# Substitutions in a minibinder against a Mycobacterium aquaticum polyketide cyclase

Target, polyketide cyclase from Mycobacterium aquaticum: MAKARRSFEGSTRSSASAPQVWDVWTDPPRWPGGIIESASIDREFGVGARITVKGKGGPATASTVTQVESPRLWTGTSSFPGLSMRFEHQIDSVPDGTILTERVIMAGPLAGLAAMFIGPRLATAFVSSTARIAEIAERH

Starting binder: DEELAELVATNPRARRAARRLMEQLRPILYQYGLKEFDLVISGDYLPVLVPDDDADDGRRRLKLRLRKLTPEEAAEVRR

Predicted starting complex, target first:
Amino acid sequence: MAKARRSFEGSTRSSASAPQVWDVWTDPPRWPGGIIESASIDREFGVGARITVKGKGGPATASTVTQVESPRLWTGTSSFPGLSMRFEHQIDSVPDGTILTERVIMAGPLAGLAAMFIGPRLATAFVSSTARIAEIAERH
Amino acid sequence: DEELAELVATNPRARRAARRLMEQLRPILYQYGLKEFDLVISGDYLPVLVPDDDADDGRRRLKLRLRKLTPEEAAEVRR
């Protein structure tokens, strides 16, 4: 049987440097604007820190930072009954800036259903979310 | 998975499970601006896979659409 797709990603190119992007992407209080109403972190950014994000009009969600490889990759993990979602935040340096990639990897008994319904939509949304981070990073 | 999509399309219990999953994921969906799934949460719509007639590789591909439920189907989902 062919494997069901459980990983989805979207990317944006930025003129900002990797350190500039890293400083923004690891600083949740700088994320609000557009779709995001508020974002916070319960301690200094690092493995084990809890990030809470509230989208406009919706309930808040929490994730735990589970991997940090400064300045090129960090992950946040959100868990639900029967489903885990690991969000990777990847920064690649290129000659005139960076490429920001956001990726979700879904696991658990409900991963197939979640991937089918929201995976492709998340891939598209990651283009917008990485563009938002790039925009902030490009402002200084 | 086409088999899973067909089960959700044809089985009221599977439709209810999909609705509940979307309810659980609502915080993530709103973080990324994906508000259309509130239509599924309301019990009025069902996500379905349909052929992507605009696919450019000559193969049949599927895309996600929201289909409005009939009054009977909606009542069964809300049950």
């Amino acid at each position: 049987m062919a494997k069901a797709r459980r990983s989805f990603e979207g990317s944006t190119r930025s003129s900002a440097s990797a350190p500039q992007v890293w400083d923004v992407w690891t600083d949740p209080p700088r994320w609000p604007g557009g779709i995001i109403e508020s974002a916070s972190i319960d301690r200094e950014f690092g493995v084990g820190a809890r990030i809470t994000v509230k989208g406009k009009g919706g309930p808040a969600t929490a994730s735990t930072v589970t991997q940090v490889e400064s300045p090129r990759l960090w992950t946040g993990t959100s868990s639900f009954p029967g489903l885990s979602m690991r969000f990777e935040h990847q920064i690649d340096s290129v000659p005139d800036g960076t490429i920001l990639t956001e990726r979700v990897i879904m696991a658990g008994p409900l991963a197939g259903l979640a991937a089918m319904f929201i995976g492709p939509r998340l891939a598209t949304a990651f283009v917008s979310s990485t563009a938002r981070i790039a925009e902030i990073a490009e402002r200084h | 998975d086409e088999e899973l999509a067909e089960l959700v399309a044809t089985n009221p219990r599977a439709r209810r499970a999909a609705r509940r999953l979307m309810e659980q994921l609502r915080p993530i969906l709103y973080q990324y601006g994906l508000k259309e799934f509130d239509l599924v949460i309301s019990g009025d719509y069902l996500p379905v896979l349909v052929p992507d007639d605009d696919a450019d590789d000559g193969r049949r591909r599927l895309k996600l659409r929201l289909r409005k439920l009939t009054p009977e189907e909606a009542a069964e989902v809300r049950r």

Every structure and effect on binding below was predicted by a computational model, not measured.

## Design 1

With p.Lys35Gln and p.Leu49Ala introduced, the binder's predicted affinity held steady. Position 35, in the binder's third helix, only grazed target Lys56 with either side chain. Shortening Leu49, in its first strand, removed packing against target Met116, which suggested that this contact was dispensable. The starting binder remained the template, the best design so far.

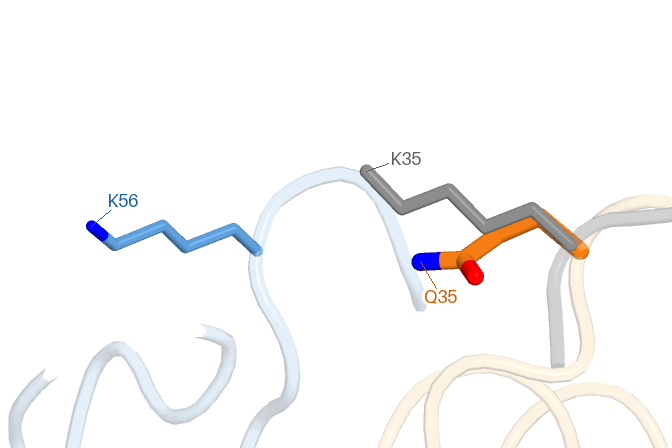
Binder p.Lys35Gln beside target Lys56, with the old side chain gray, the new one orange and the target blue. In every panel, a dashed line is a polar contact in that particular model; some don't hold up in repeat predictions, and the text doesn't count them.

## Design 2

In the model, p.Leu21Tyr and p.Tyr32Ile left the binder far worse at binding the target. No reliable complex emerged. In the template's second helix, Leu21 had rested on target Leu113 and Ala114, while Tyr32 lay among target Phe87, Leu122, Ala125, Phe126 and Ser129 and hydrogen-bonded to target Glu102. Isoleucine could supply neither that reach nor the hydroxyl, though crowding at position 21 may also have mattered. Both substitutions were dropped.

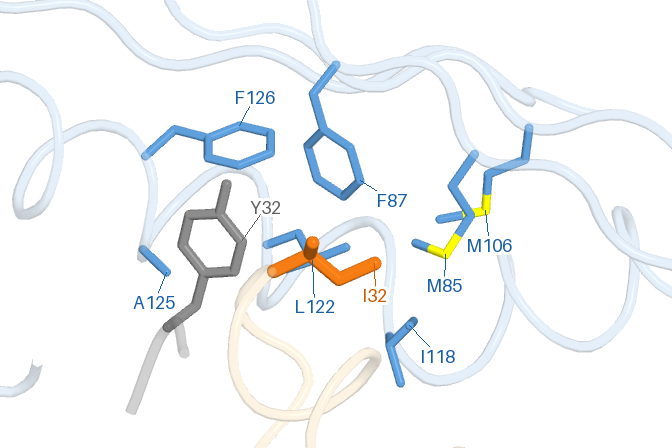
Binder p.Tyr32Ile, overlaid on the template's pose, among target Met85, Phe87, Met106, Ile118, Leu122, Ala125 and Phe126.

## Design 3

With p.Leu4Met, p.Leu25Tyr and p.Tyr30Phe, the binder was expected to bind much less tightly. In its first helix, Met4 lost leucine's hold on target Leu113 and Met116. In its second, Phe30 still lay on target Gly57 and Gly58, and Tyr25 kept target Phe80 and Leu83 while adding target Ile118 and a hydrogen bond to the backbone of target Pro81. Nearby, binder Leu21 and Ile28 lost contacts, perhaps displaced by the larger ring. The template was kept.

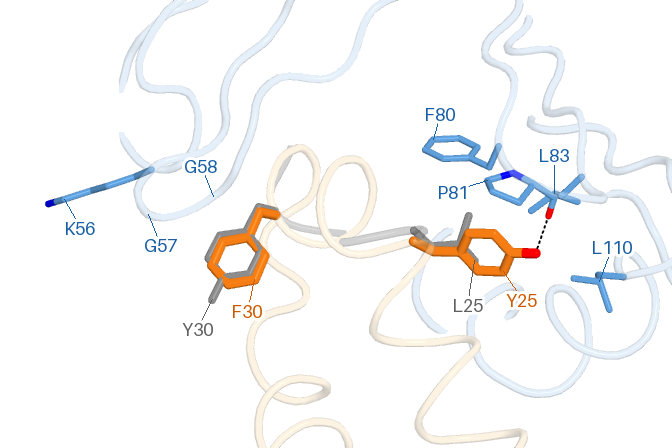
Binder p.Leu25Tyr and p.Tyr30Phe with target Lys56, Gly57, Gly58, Phe80, Pro81, Leu83 and Leu110.

## Design 4

With p.Asp1Asn, p.Arg26Lys and p.Phe37Tyr in place, predicted binding was about the same as for the template. The binder's N-terminal residue still brushed target Met116, and Lys26 met target Pro59 as arginine had. Binder Tyr37 preserved the ring's packing on target Phe117, Ile118 and Arg121 and added a hydrogen bond to the Phe117 backbone, without evident net benefit. None was carried forward.

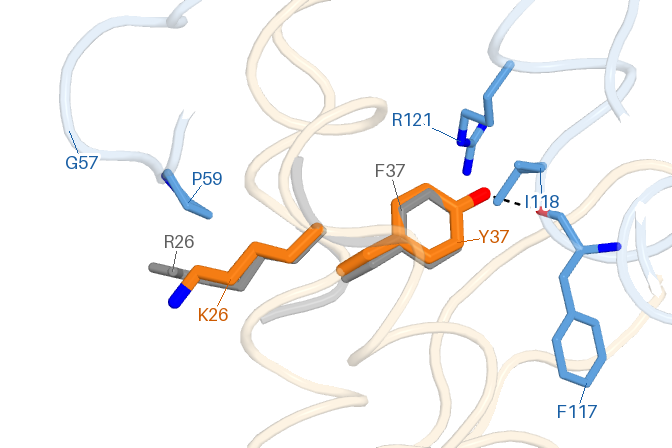
Binder p.Phe37Tyr and p.Arg26Lys with target Gly57, Pro59, Phe117, Ile118 and Arg121.

## Design 5

What p.Leu21Glu, p.Tyr32Met and p.Leu49Arg produced was much weaker predicted binding. The model could not place the binder with confidence. Charges had replaced leucines that faced hydrophobic target residues Leu113, Ala114 and Met116, and binder Met32 lacked the hydroxyl that had bonded to target Glu102. As in design 2, positions 21 and 32 changed together, so their effects could not be separated. The template stood.

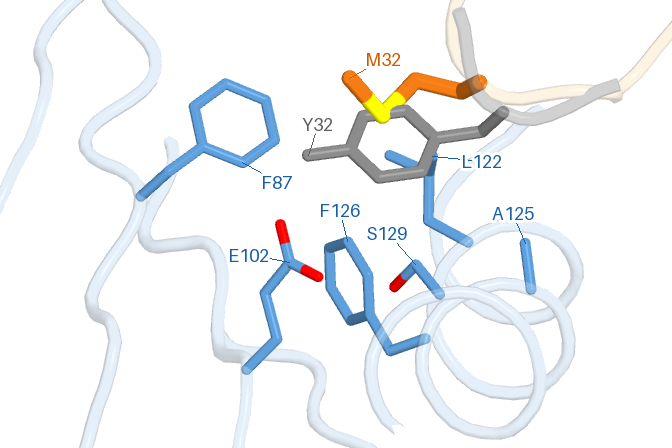
Binder p.Tyr32Met, overlaid on the template's pose, among target Phe87, Glu102, Leu122, Ala125, Phe126 and Ser129.

## Design 6

When p.Leu4Gln, p.Tyr30Ser and p.Pro47Phe were applied, predicted binding went down. Binder Gln4 lost target Leu113 and Met116, and Phe47, in the first strand, lost proline's contact with target Phe117. Binder Ser30 hydrogen-bonded to the backbone of target Gly55 and Gly58. The pose shifted, forming further backbone hydrogen bonds but pulling binder Ala5, Val8 and Ala18 off target Met116 and Phe117. The polar gains apparently did not repay the lost packing, and the design was set aside.

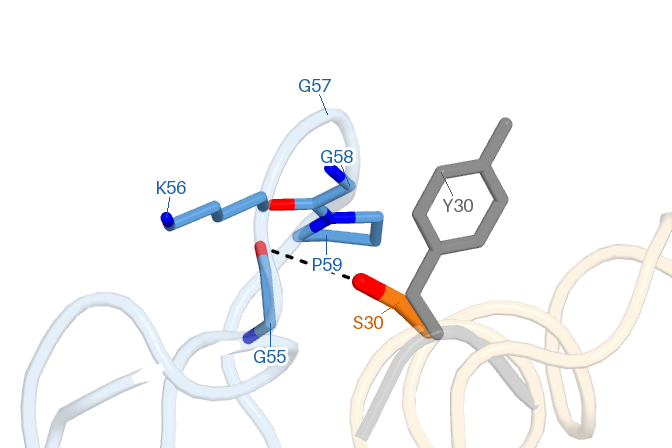
Binder p.Tyr30Ser beside the target stretch from Gly55 to Pro59.

## Design 7

With p.Ala18Leu, p.Gln24Pro and p.Ile28Val introduced into the second helix, the binder's predicted affinity rose. Leu18 reached target Leu113 as well as Phe117, and Pro24 kept the contact with target Pro81. The smaller Val28 retained target Phe80 but gave up Thr61 and Phe87, while binder Leu25 gained target Met85. Fuller hydrophobic cover at position 18 was one plausible cause, although no substitution was isolated. This design became the template.

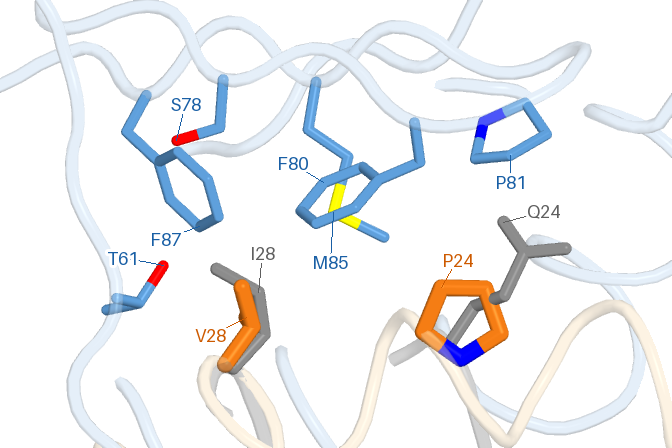
Binder p.Ile28Val and p.Gln24Pro with target Thr61, Ser78, Phe80, Pro81, Met85 and Phe87.

## Design 8

In the model, p.Glu3Ala, p.Ala17Ile and p.Glu23Lys left the binder better at binding the target. Binder positions 3 and 23 had no lasting target contact before or after. Ile17, in the second helix, brushed target Leu110 in addition to Leu113, which alanine had already grazed. Such light contacts hardly explained the gain, and the removal of negative charge may have contributed. All three entered the template.

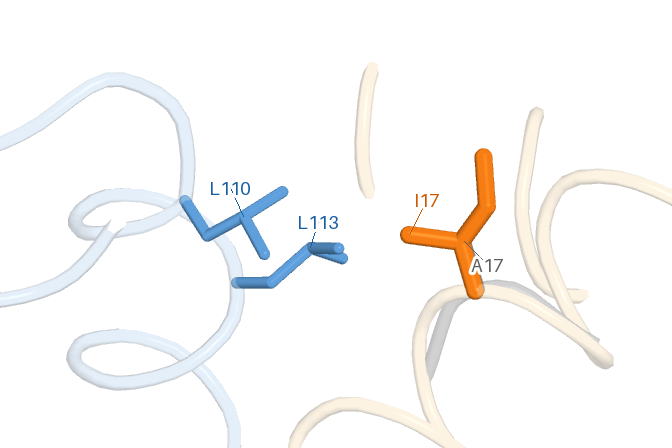
Binder p.Ala17Ile beside target Leu110 and Leu113.

## Design 9

With p.Asp1Asn and p.Leu66Phe, the binder was expected to bind more tightly. Its Asn1 touched target Met116 more lightly than aspartate had, and position 66, in its second strand, made no steady target contact with either side chain. The contacts did not account for the improvement. Asn1 had also appeared in the neutral design 4, but with different partners and on another template. Both substitutions were carried forward.

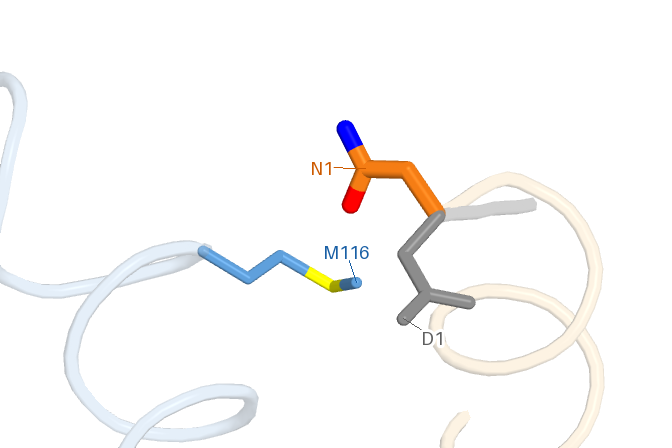
Binder p.Asp1Asn beside target Met116.

## Design 10

With p.Val8Lys, p.Met22Tyr and p.Val48Ile in place, predicted binding was much weaker than for the template. Binder Tyr22 still packed against target Ile118, and Ile48 only skimmed target Phe117, as valine had. Binder Lys8, however, lost Phe117, and the unchanged Leu4 came away from target Gly112, Leu113 and Met116. A charge facing this hydrophobic patch may have loosened the first helix. The template was retained.

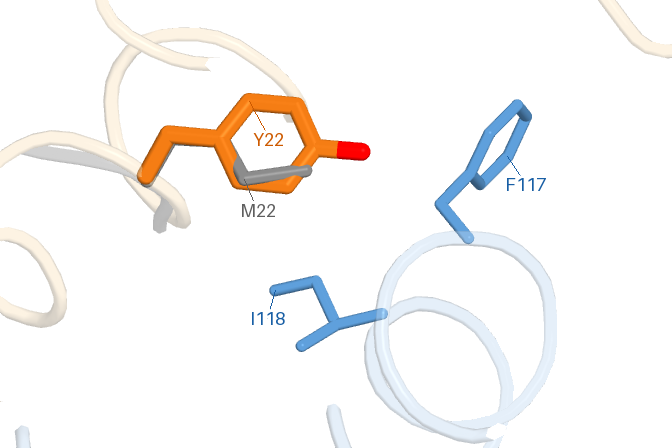
Binder p.Met22Tyr beside target Phe117 and Ile118.

## Design 11

What p.Leu29Pro, p.Glu36Asn and p.Phe37Met produced was a large fall in predicted binding. No dependable pose was found. Proline, which lacks a backbone NH, could have distorted the binder's second helix where Leu29 had met target Ile118. In the third helix, neutral Asn36 could not reproduce the salt bridge to target Arg121, and Met37 removed the ring that had covered target Phe117, Ile118 and Arg121. None was kept.

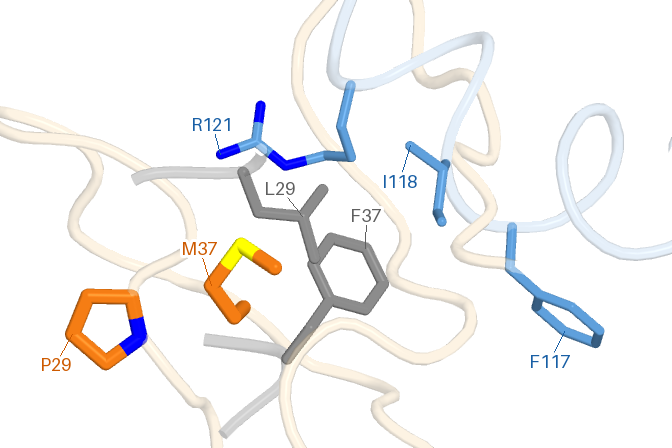
Binder p.Phe37Met and p.Leu29Pro, overlaid on the template's pose, with target Phe117, Ile118 and Arg121.

## Design 12

When p.Pro27His, p.Gly33Glu and p.Leu64Pro were applied, predicted binding dropped sharply. Binder His27 kept target Pro59 and Thr61 and added Phe80, Glu33 pressed more closely on target Ile35, and Pro64 still met target Arg121. Binder Phe37 lost Arg121, but the contacts otherwise explained little. Replacing a flexible loop glycine or putting proline in a strand may have strained the binder's backbone. The template did not change.

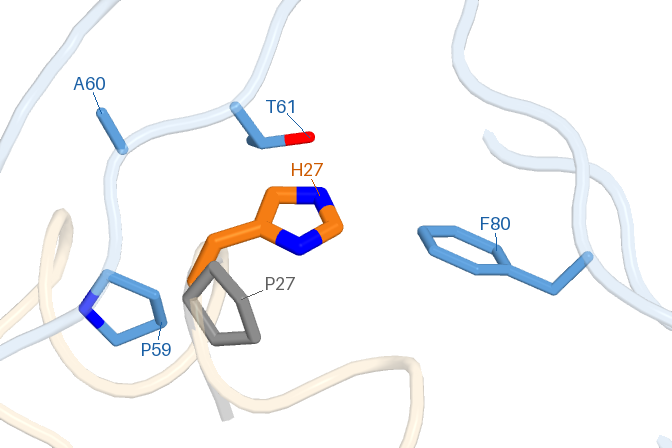
Binder p.Pro27His with target Pro59, Ala60, Thr61 and Phe80.

## Design 13

With p.Leu25Ala, p.Tyr30Met and p.Glu36Tyr introduced, predicted affinity fell steeply. The binder's placement became uncertain. Its Ala25 was probably too short to fill leucine's place against target Phe80, Leu83 and Met85. Met30 took away the flat ring that had lain over target Gly57 and Gly58, and Tyr36 removed the charge paired with target Arg121. Any of these could have contributed, and all were discarded.

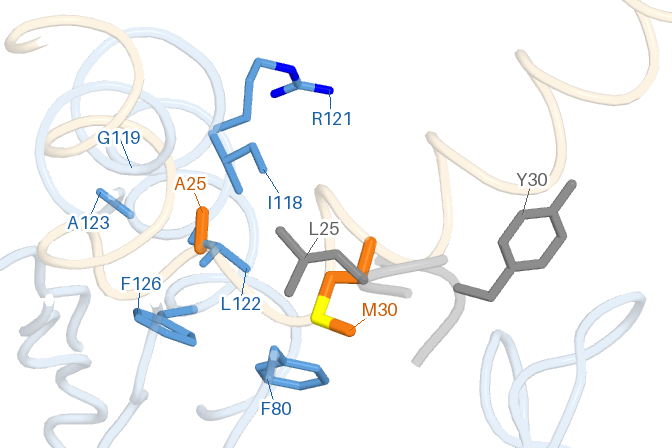
Binder p.Tyr30Met and p.Leu25Ala, overlaid on the template's pose, with target Phe80, Ile118, Gly119, Arg121, Leu122, Ala123 and Phe126.

## Design 14

In the model, p.Leu21Phe, p.Leu34Phe and p.Pro71Lys left the binder far worse at binding the target. Binder Phe21 kept leucine's partners, target Leu83, Leu110, Leu113 and Ala114, and the loop residue Phe34 added target Ile118 to Arg121 and Leu122. Binder position 71 stayed off the interface. However, binder Leu25 lost target Met85 and Phe37 lost target Arg121, suggesting that the larger rings displaced their neighbors. The template was kept.

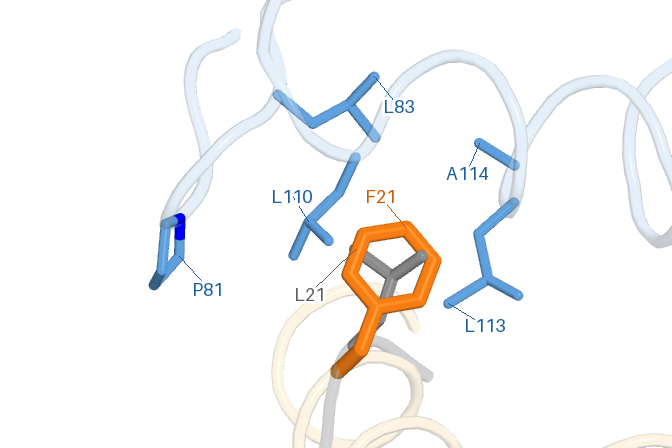
Binder p.Leu21Phe among target Pro81, Leu83, Leu110, Leu113 and Ala114.

## Design 15

With p.Leu4Lys, p.Pro24Met and p.Val48Trp, the binder was expected to bind less tightly. Its Lys4 only brushed target Met116, where leucine had packed on target Gly112, Leu113 and Met116. Binder Met24 spread from target Pro81 onto Phe80 and Leu83, but Leu21 lost target Leu83 and Leu25 lost target Met85. Binder Trp48 remained marginal to target Phe117. The new packing seemed to come at the expense of existing contacts, and nothing was adopted.

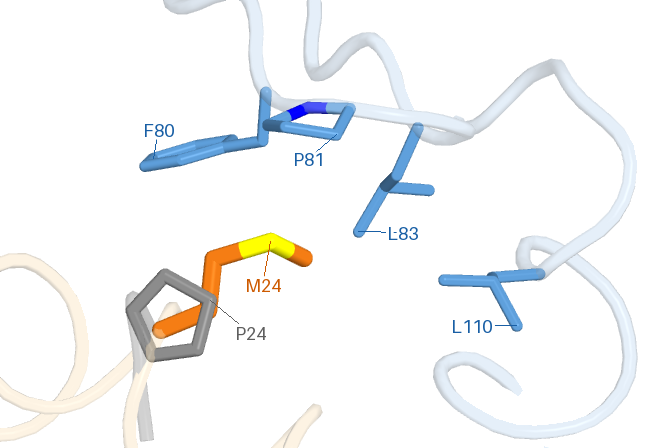
Binder p.Pro24Met with target Phe80, Pro81, Leu83 and Leu110.

## Design 16

With p.Leu21Met and p.Leu25Tyr in place, predicted binding was much weaker than for the template. Binder Met21 held target Leu110 and Leu113 but lost Leu83 and Ala114. Binder Tyr25 lost target Met85, which Val28 picked up along with target Phe87. Both new side chains were largely nonpolar, so leucine's shape probably mattered at one or both positions. The template stood.

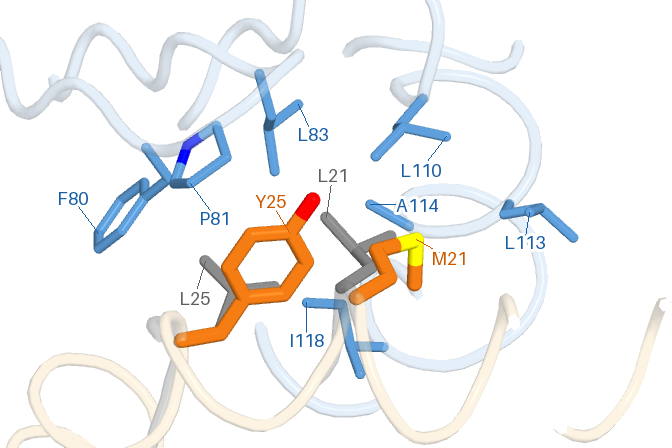
Binder p.Leu25Tyr and p.Leu21Met with target Phe80, Pro81, Leu83, Leu110, Leu113, Ala114 and Ile118.

## The final binder and the target's preferences

Design 9 was the best overall, with a confidently modelled interface and far stronger predicted binding than the starting binder. It carried p.Asp1Asn, p.Glu3Ala, p.Ala17Ile, p.Ala18Leu, p.Glu23Lys, p.Gln24Pro, p.Ile28Val and p.Leu66Phe.

Final binder: NEALAELVATNPRARRILRRLMKPLRPVLYQYGLKEFDLVISGDYLPVLVPDDDADDGRRRLKLRFRKLTPEEAAEVRR

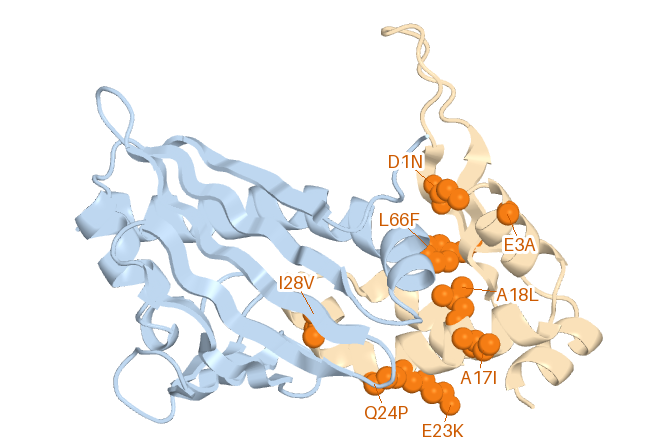
The final complex, with the target pale blue, the binder pale orange and side chains that differ from the start as orange spheres.

Because substitutions always came in groups, preferences at single positions remained inferences. The predictions favored a closely fitted hydrophobic second helix, with binder Leu21 against target Leu83, Leu110, Leu113 and Ala114, and binder Leu25 against target Phe80, Leu83 and Met85. Every design that replaced either leucine fared far worse. Binder Ile17 and Leu18 extended this face onto target Leu110 and Phe117, while compact Pro24 and Val28 sat on target Pro81 and Phe80.

The predictions also favored binder Leu4 and Val8 on the hydrophobic target helix around Met116 and Phe117, and aromatic rings at binder positions 30, over target Gly57 and Gly58, and 37, beside target Phe117 and Ile118. The polar anchors to preserve were binder Tyr32, with its hydroxyl on target Glu102, and binder Glu36, paired with target Arg121.

The predictions argued against charges facing the hydrophobic patches, larger rings in place of well-fitted leucines, proline at binder positions 29 or 64, and new hydrogen bonds gained at the cost of packing.